# Side-chain swaps in a minibinder for the toxin RelE

The target is the bacterial addiction module toxin RelE.

Target sequence: MRPERPLLWVASSKRDYREFPSRVQDGFGFELYLAQTGQHPPSAKPLRGFGSGTLELVEDFDGDTYRTVYTVRFGEAIYVLHAFKKKSKRGIKTPQSDIDLIRRRLRDAEQDHAQRFKKESKR

Starting binder sequence: MRKKLKKIIERYYERLLNGADPEEVLKELIEEIALYAEENKDAKIILDFLKMVYEKGEGLENAPIHLKNIIKWLS

Computed backbone of the complex, before any changes:
Amino acid sequence: MRPERPLLWVASSKRDYREFPSRVQDGFGFELYLAQTGQHPPSAKPLRGFGSGTLELVEDFDGDTYRTVYTVRFGEAIYVLHAFKKKSKRGIKTPQSDIDLIRRRLRDAEQDHAQRFKKESKR
Amino acid sequence: MRKKLKKIIERYYERLLNGADPEEVLKELIEEIALYAEENKDAKIILDFLKMVYEKGEGLENAPIHLKNIIKWLS
Repeated sequence: MRPERPLLWVASSKRDYREFPSRVQDGFGFELYLAQTGQHPPSAKPLRGFGSGTLELVEDFDGDTYRTVYTVRFGEAIYVLHAFKKKSKRGIKTPQSDIDLIRRRLRDAEQDHAQRFKKESKR
Repeated sequence: MRKKLKKIIERYYERLLNGADPEEVLKELIEEIALYAEENKDAKIILDFLKMVYEKGEGLENAPIHLKNIIKWLS
């Protein structure tokens, strides 16, 4: 059928995403779907410091900014690393604690990918 | 073909903004996009997404958000 990659959620990222307002979840919904089909979502930008394969989606709603970070680096799946809200007053850059969490979860995703797809990772 | 798909989606988006029933709009949009989906990859992606939204049946009041994002992607 379609070469749709599964969407895999690292640690609490799915729970955190599900706590966003439903409009925010729907705002990300098509973009995450595009990522699963191998397309580039319109709002996706590479997250600075993580190479071209780790991207951030942004959705503004009701004065707050919501962000979802995912990686396409591991070709068999899309890993969602972090979903978080940033109040509009707190600034524009991703806080270092979120960056550190994303970096840790990227390593977790790499390990999960190797374990989950081990027999197909031998090319 | 993206320009044509975009214009189609924009017509349905405007109907939603004018108060049309989201369920009826999505059903009609799905039927129209389906005409292109066998021959066009972008249309197929849009069709499959809209069917998923329609078949879930929840949150249809957010249909304008979905169409706006599709329009943005086609632009």

The structures and binding effects described here, however plausible, are computed predictions and have not been measured.

## Helix 3 and the following loop

Step 1 puts tyrosine in place of the binder's Phe49, a swap predicted to be harmless. Either ring rests against target Gly29, Phe30 and Tyr33, and tyrosine adds a hydrogen bond to the Phe30 backbone. Binder Asp48 also reaches target Met1, and binder Asn62 bonds to target Ser22. These additions bring no clear benefit, so the parent sequence keeps phenylalanine.

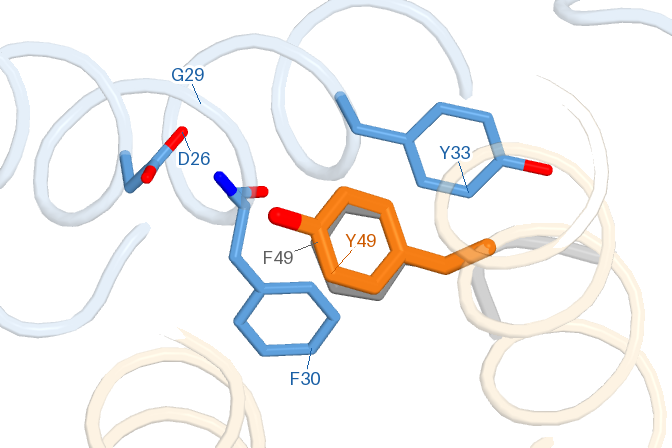
Tyrosine (orange) in place of Phe49 (gray), with target Asp26, Gly29, Phe30 and Tyr33 in blue. Here and below, any dashes link polar atoms that lie close in one sampled model; some don't hold up in repeat predictions, and the text doesn't count them.

Step 2 tries aspartate in place of the binder's loop residue Asn62, and predicted affinity holds level. A hydrogen bond to target Asp26 gives way to two neighboring negative charges. Binder Phe49 loses target Gly29, and binder Asn69 loses its bond to target Gly27. The contacts do not explain why this is tolerated. Asn62 stays.

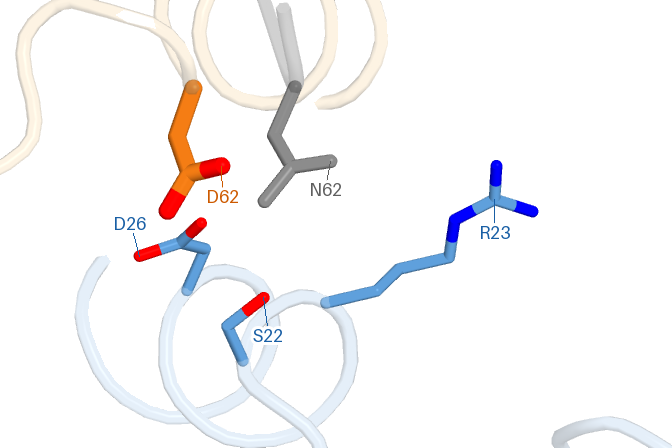
Aspartate in place of Asn62, beside target Ser22, Arg23 and Asp26.

## The face of helix 4

Step 3 combines glutamate in place of binder Lys4 with tyrosine in place of Trp73. The pair is about equal to the parent sequence by the score and is not kept. Position 4, on helix 1, has no lasting contact with the target. Tyrosine covers target Phe30, Leu34 and Pro42 as tryptophan does, suggesting that this smaller ring can serve the same hydrophobic patch.

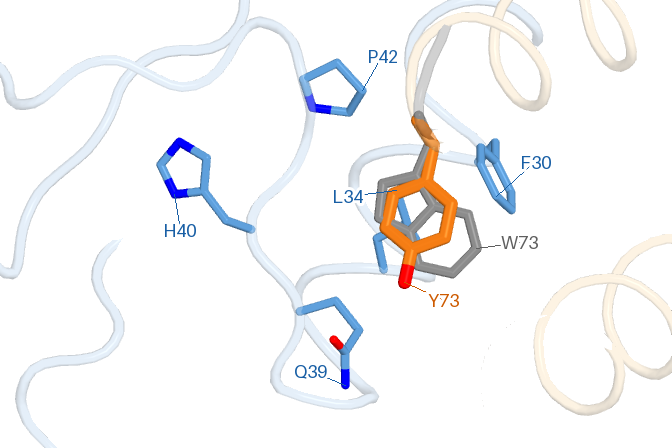
Tyrosine in place of Trp73, near target Phe30, Leu34 and Pro42.

In step 4, lysine in place of binder Trp73 is predicted to diminish binding greatly. The binder no longer settles into a reliable position, and the swap is dropped. A flexible, charged side chain is probably a poor substitute for a broad ring over the target's nonpolar Phe30, Leu34 and Pro42.

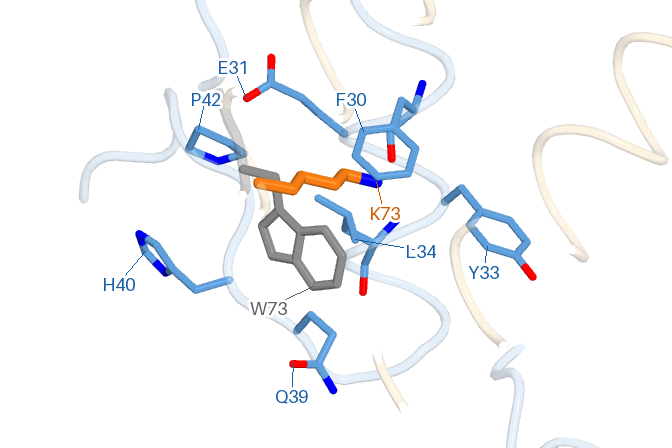
Lysine in place of Trp73, overlaid on the parent's pose near target Phe30, Leu34 and Pro42.

Step 5 puts lysine in place of binder Asn69, and predicted affinity increases sharply. Asparagine touches target Phe30 and bonds to the Gly27 backbone. Lysine preserves both interactions, lies along target Gly27 and Glu31, and forms salt bridges with target Glu31 and Glu59. Its length and positive charge appear to suit this acidic pair. Lys69 enters the parent sequence.

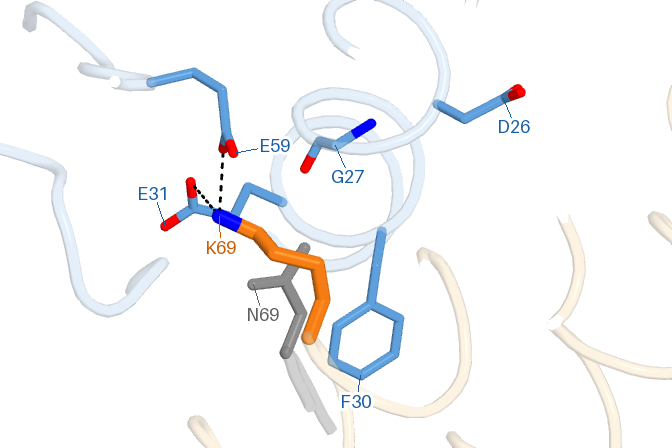
Lysine in place of Asn69, with target Gly27, Phe30, Glu31 and Glu59.

## The periphery and the hydrophobic patch

Step 6 pairs glutamate in place of binder Asp48 with lysine in place of Trp73. The modelled interface deteriorates severely, and neither is retained. In the parent, Asp48 bonds to the backbone of target Met1 and Trp73 covers the hydrophobic patch, but the variant's placement is uncertain. Given step 4, Lys73 could account for the loss, leaving the effect of Glu48 unknown.

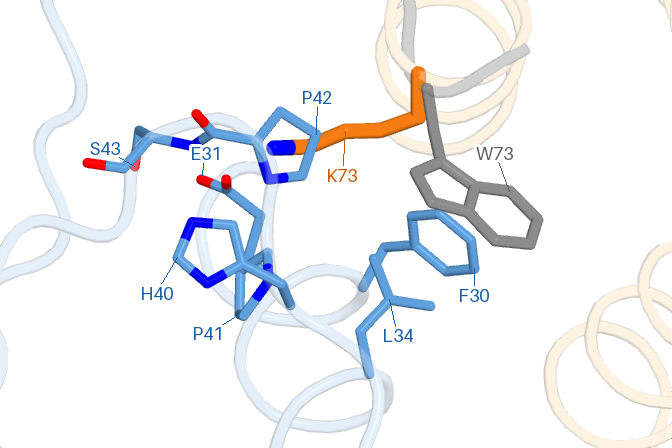
Lysine in place of Trp73, superimposed on the parent's pose by target Phe30, Leu34 and Pro42.

Step 7 alters binder helix 3, with arginine in place of Lys44 and histidine in place of Leu47. The result is superior by the score, and both swaps carry forward. Arginine touches target Met1, as lysine does, while neither residue at 47 consistently meets the target. The contacts leave the gain unexplained, and neither swap can be credited alone.

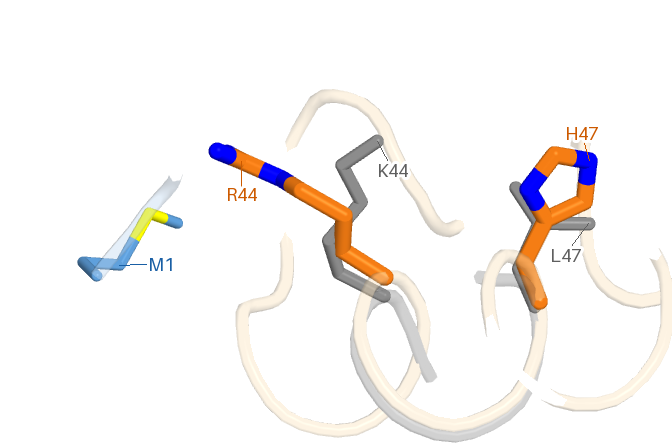
Arginine in place of Lys44 and histidine in place of Leu47, with target Met1.

With methionine in place of binder Leu17, step 8 leaves predicted affinity essentially unchanged. Neither side chain engages the target from this helix 1 site, so exchanging one hydrophobic residue for another plausibly matters little. Leucine remains.

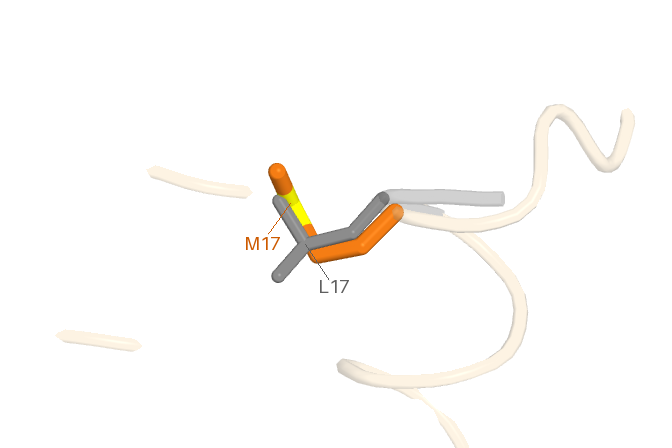
Methionine in place of Leu17, with no target residue near enough to show.

Step 9 introduces valine in place of binder Lys69 and lysine in place of Trp73, a combination predicted to be very harmful. No dependable binding arrangement emerges, and both are discarded. Valine cannot form salt bridges with target Glu31 and Glu59, but its cost cannot be separated from that of losing the ring at 73.

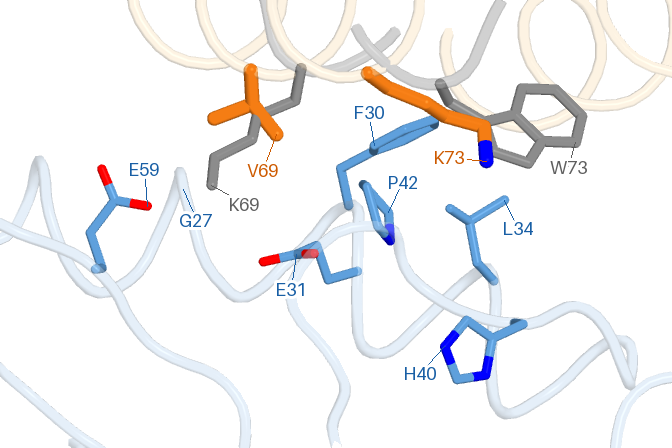
Valine in place of Lys69 and lysine in place of Trp73, with target Phe30, Glu31, Leu34, Pro42 and Glu59.

## Around target Asp26 and Phe30

In step 10, histidine in place of the binder's loop residue Gly59 is predicted to boost binding. Glycine only grazes target Asp26, whereas histidine hydrogen-bonds to it and leans on target Ser22. Binder Asn62 also gains a bond to Ser22 and contact with target Arg23. The added side chain seems to extend a polar network around the aspartate. His59 joins the parent sequence.

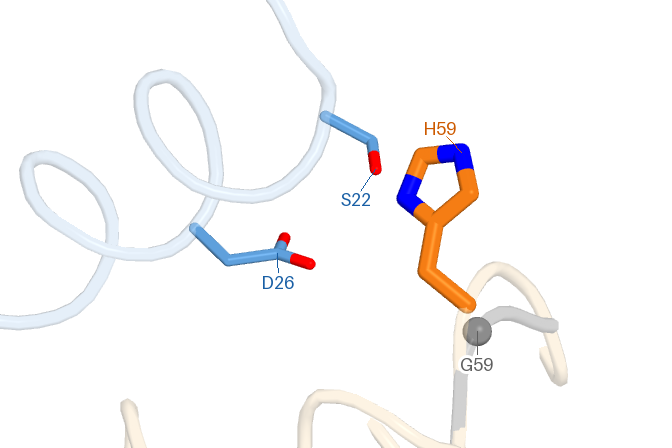
Histidine in place of Gly59, beside target Ser22 and Asp26.

Step 11 tests asparagine in place of binder Phe49, which is far inferior by the score. Asparagine still meets target Phe30 and Tyr33 but misses Gly29. Although binder Met52 picks up Tyr33, target Asp26 loses its bond with binder His59 and its contacts with Ile65 and His66. Since tyrosine is tolerated here, an aromatic ring likely fills this space better than a small amide. Phe49 stays.

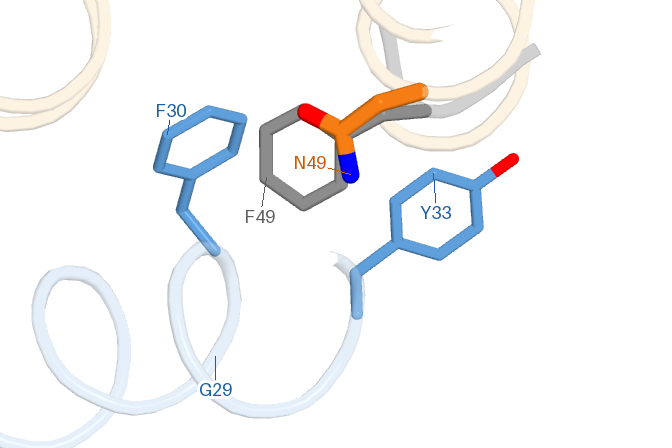
Asparagine in place of Phe49, against target Gly29, Phe30 and Tyr33.

Step 12 puts isoleucine in place of both Asp48 and Trp73 of the binder. Predicted affinity decreases steeply, and the pair is set aside. The complex is too uncertain for its contacts to be read. In the parent, Asp48 merely brushes target Tyr33, so losing tryptophan is the likelier cause, though this is not isolated. Hydrophobicity alone may not be enough at 73.

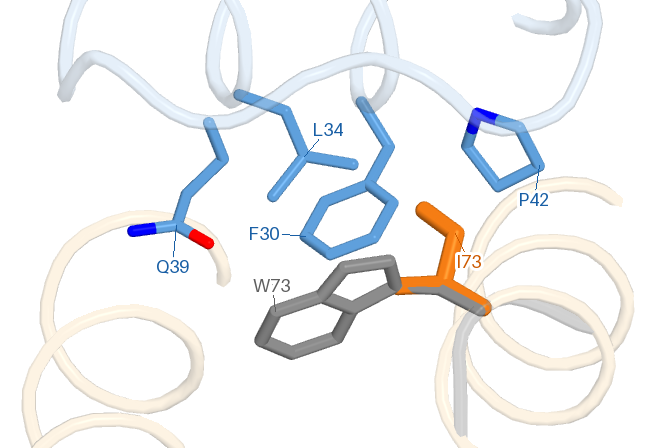
Isoleucine in place of Trp73, laid over the parent's pose near target Phe30, Leu34, Gln39 and Pro42.

Step 13 brings tyrosine in place of binder Asn62 and phenylalanine in place of Trp73, and the modelled interface deteriorates greatly. Tyrosine touches target Ser22, Arg23 and Asp26 without asparagine's hydrogen bonds, while phenylalanine holds target Phe30 and Leu34 but not Pro42. Asp26 also loses its bond to binder His59 and its contact with Ile65. New contacts from binder Lys69 to target Glu31 and binder Lys72 to Pro42 do not compensate. Either swap could be responsible, and neither is kept.

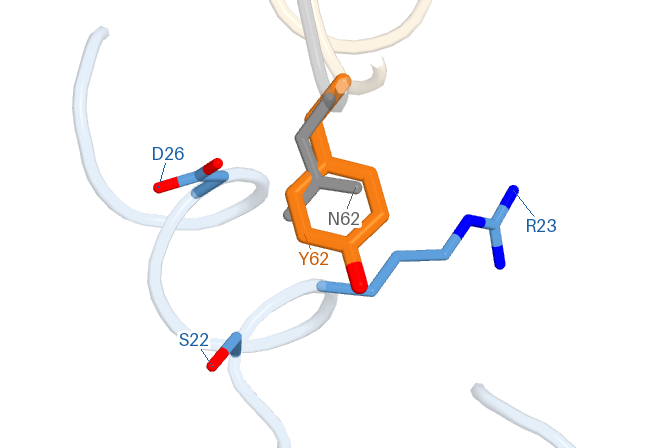
Tyrosine in place of Asn62, with target Ser22, Arg23 and Asp26.

For step 14, leucine in place of binder Asn62 is predicted to be very harmful, and the parent sequence stands. Leucine sits against target Ser22, Arg23 and Asp26, but its side chain cannot hydrogen-bond, and binder His59 again loses its bond to Asp26. The site appears to prefer a small polar residue. That also fits the tolerated aspartate, although that swap predates His59.

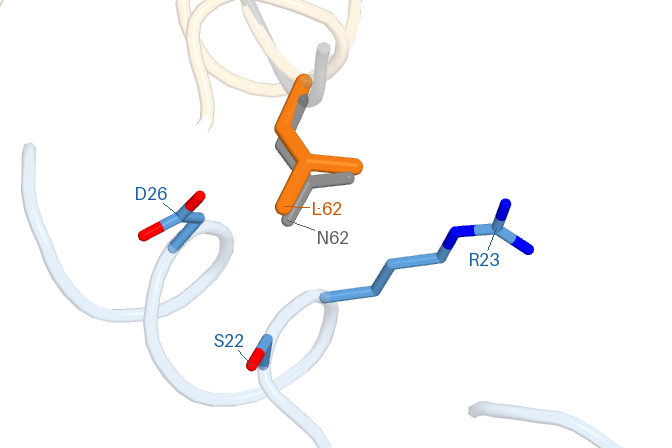
Leucine in place of Asn62, next to target Ser22, Arg23 and Asp26.

## Helix 3 against target Tyr33

Step 15 puts tryptophan in place of binder Ile45, and predicted affinity decreases by a wide margin. Both residues touch target Phe30 and Tyr33, but tryptophan trades Gln39 for Leu34. Binder Met52 and His59 gain contact with target Tyr33 and Asp26, respectively. However, binder Phe49 leaves target Gly29, and binder Lys69 loses its bond to target Gly27 and its salt bridge to Glu31. The bulky ring may shift the whole binder. Isoleucine is retained.

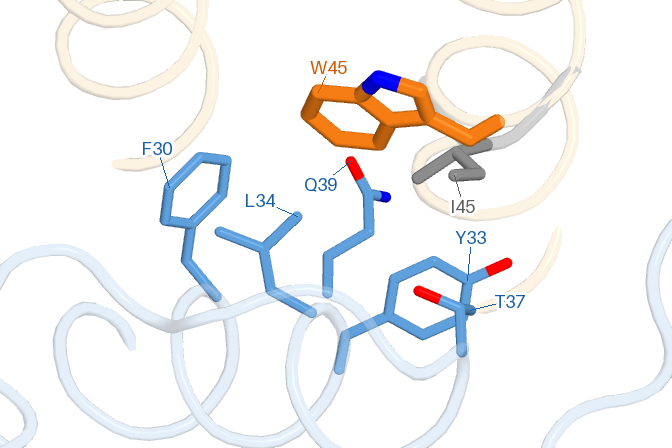
Tryptophan in place of Ile45, among target Phe30, Tyr33, Leu34, Thr37 and Gln39.

Step 16 joins tryptophan in place of binder Ile45 with arginine in place of Asn62. The variant is far inferior by the score and is not adopted. Arginine could in principle pair with target Asp26, but no trustworthy placement emerges to show this. Trp45 is already costly alone, so arginine's share is unresolved.

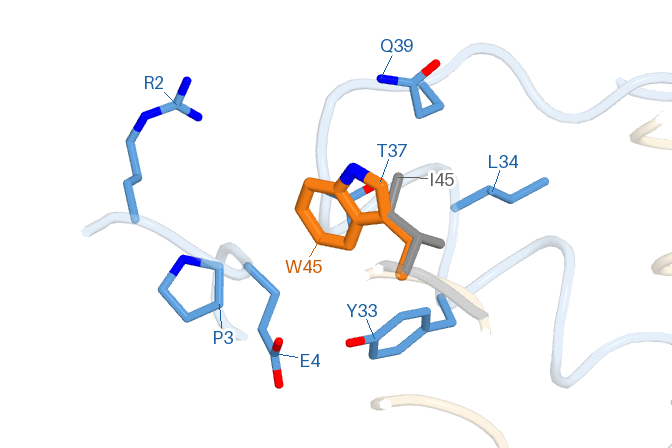
Tryptophan in place of Ile45, overlaid on the parent's pose near target Tyr33, Leu34, Thr37 and Gln39.

## The whole interface

The best design comes from step 10 and carries Arg44, His47, His59 and Lys69. It is far superior to the start by the score, and its interface is predicted with confidence.

Final binder sequence: MRKKLKKIIERYYERLLNGADPEEVLKELIEEIALYAEENKDARIIHDFLKMVYEKGEHLENAPIHLKKIIKWLS

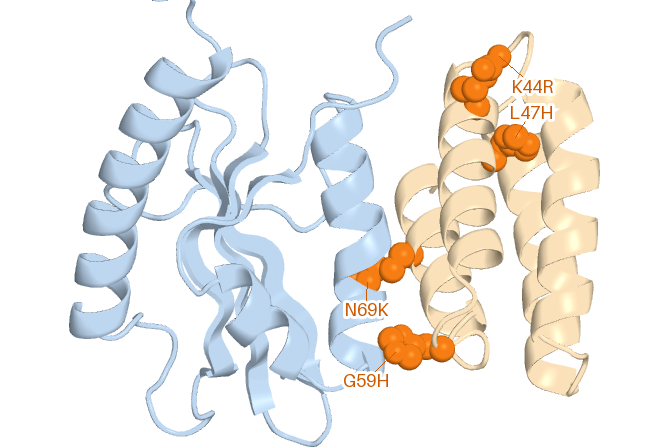
The final complex, with the target pale blue, the binder pale orange and the side chains that differ from the start as orange spheres.

The predictions favor a binder that surrounds target Phe30 with hydrophobic side chains, here Ile45, Phe49, Ile70 and Trp73. Position 45 suits a moderately sized residue, position 49 an aromatic ring, and position 73 a ring that reaches target Leu34 and Pro42, as tryptophan and tyrosine do.

Beside that core, they favor a long, positive side chain at 69 for target Glu31 and Glu59. Target Ser22 and Asp26 are best served by hydrogen-bonding residues such as binder His59 and Asn62, with Ile65 and His66 alongside. Binder Arg44 and His47 are predicted to be helpful together, for reasons that remain unclear.

The predictions argue against lysine at 73, a small polar residue at 49, leucine at 62 and tryptophan's bulk at 45.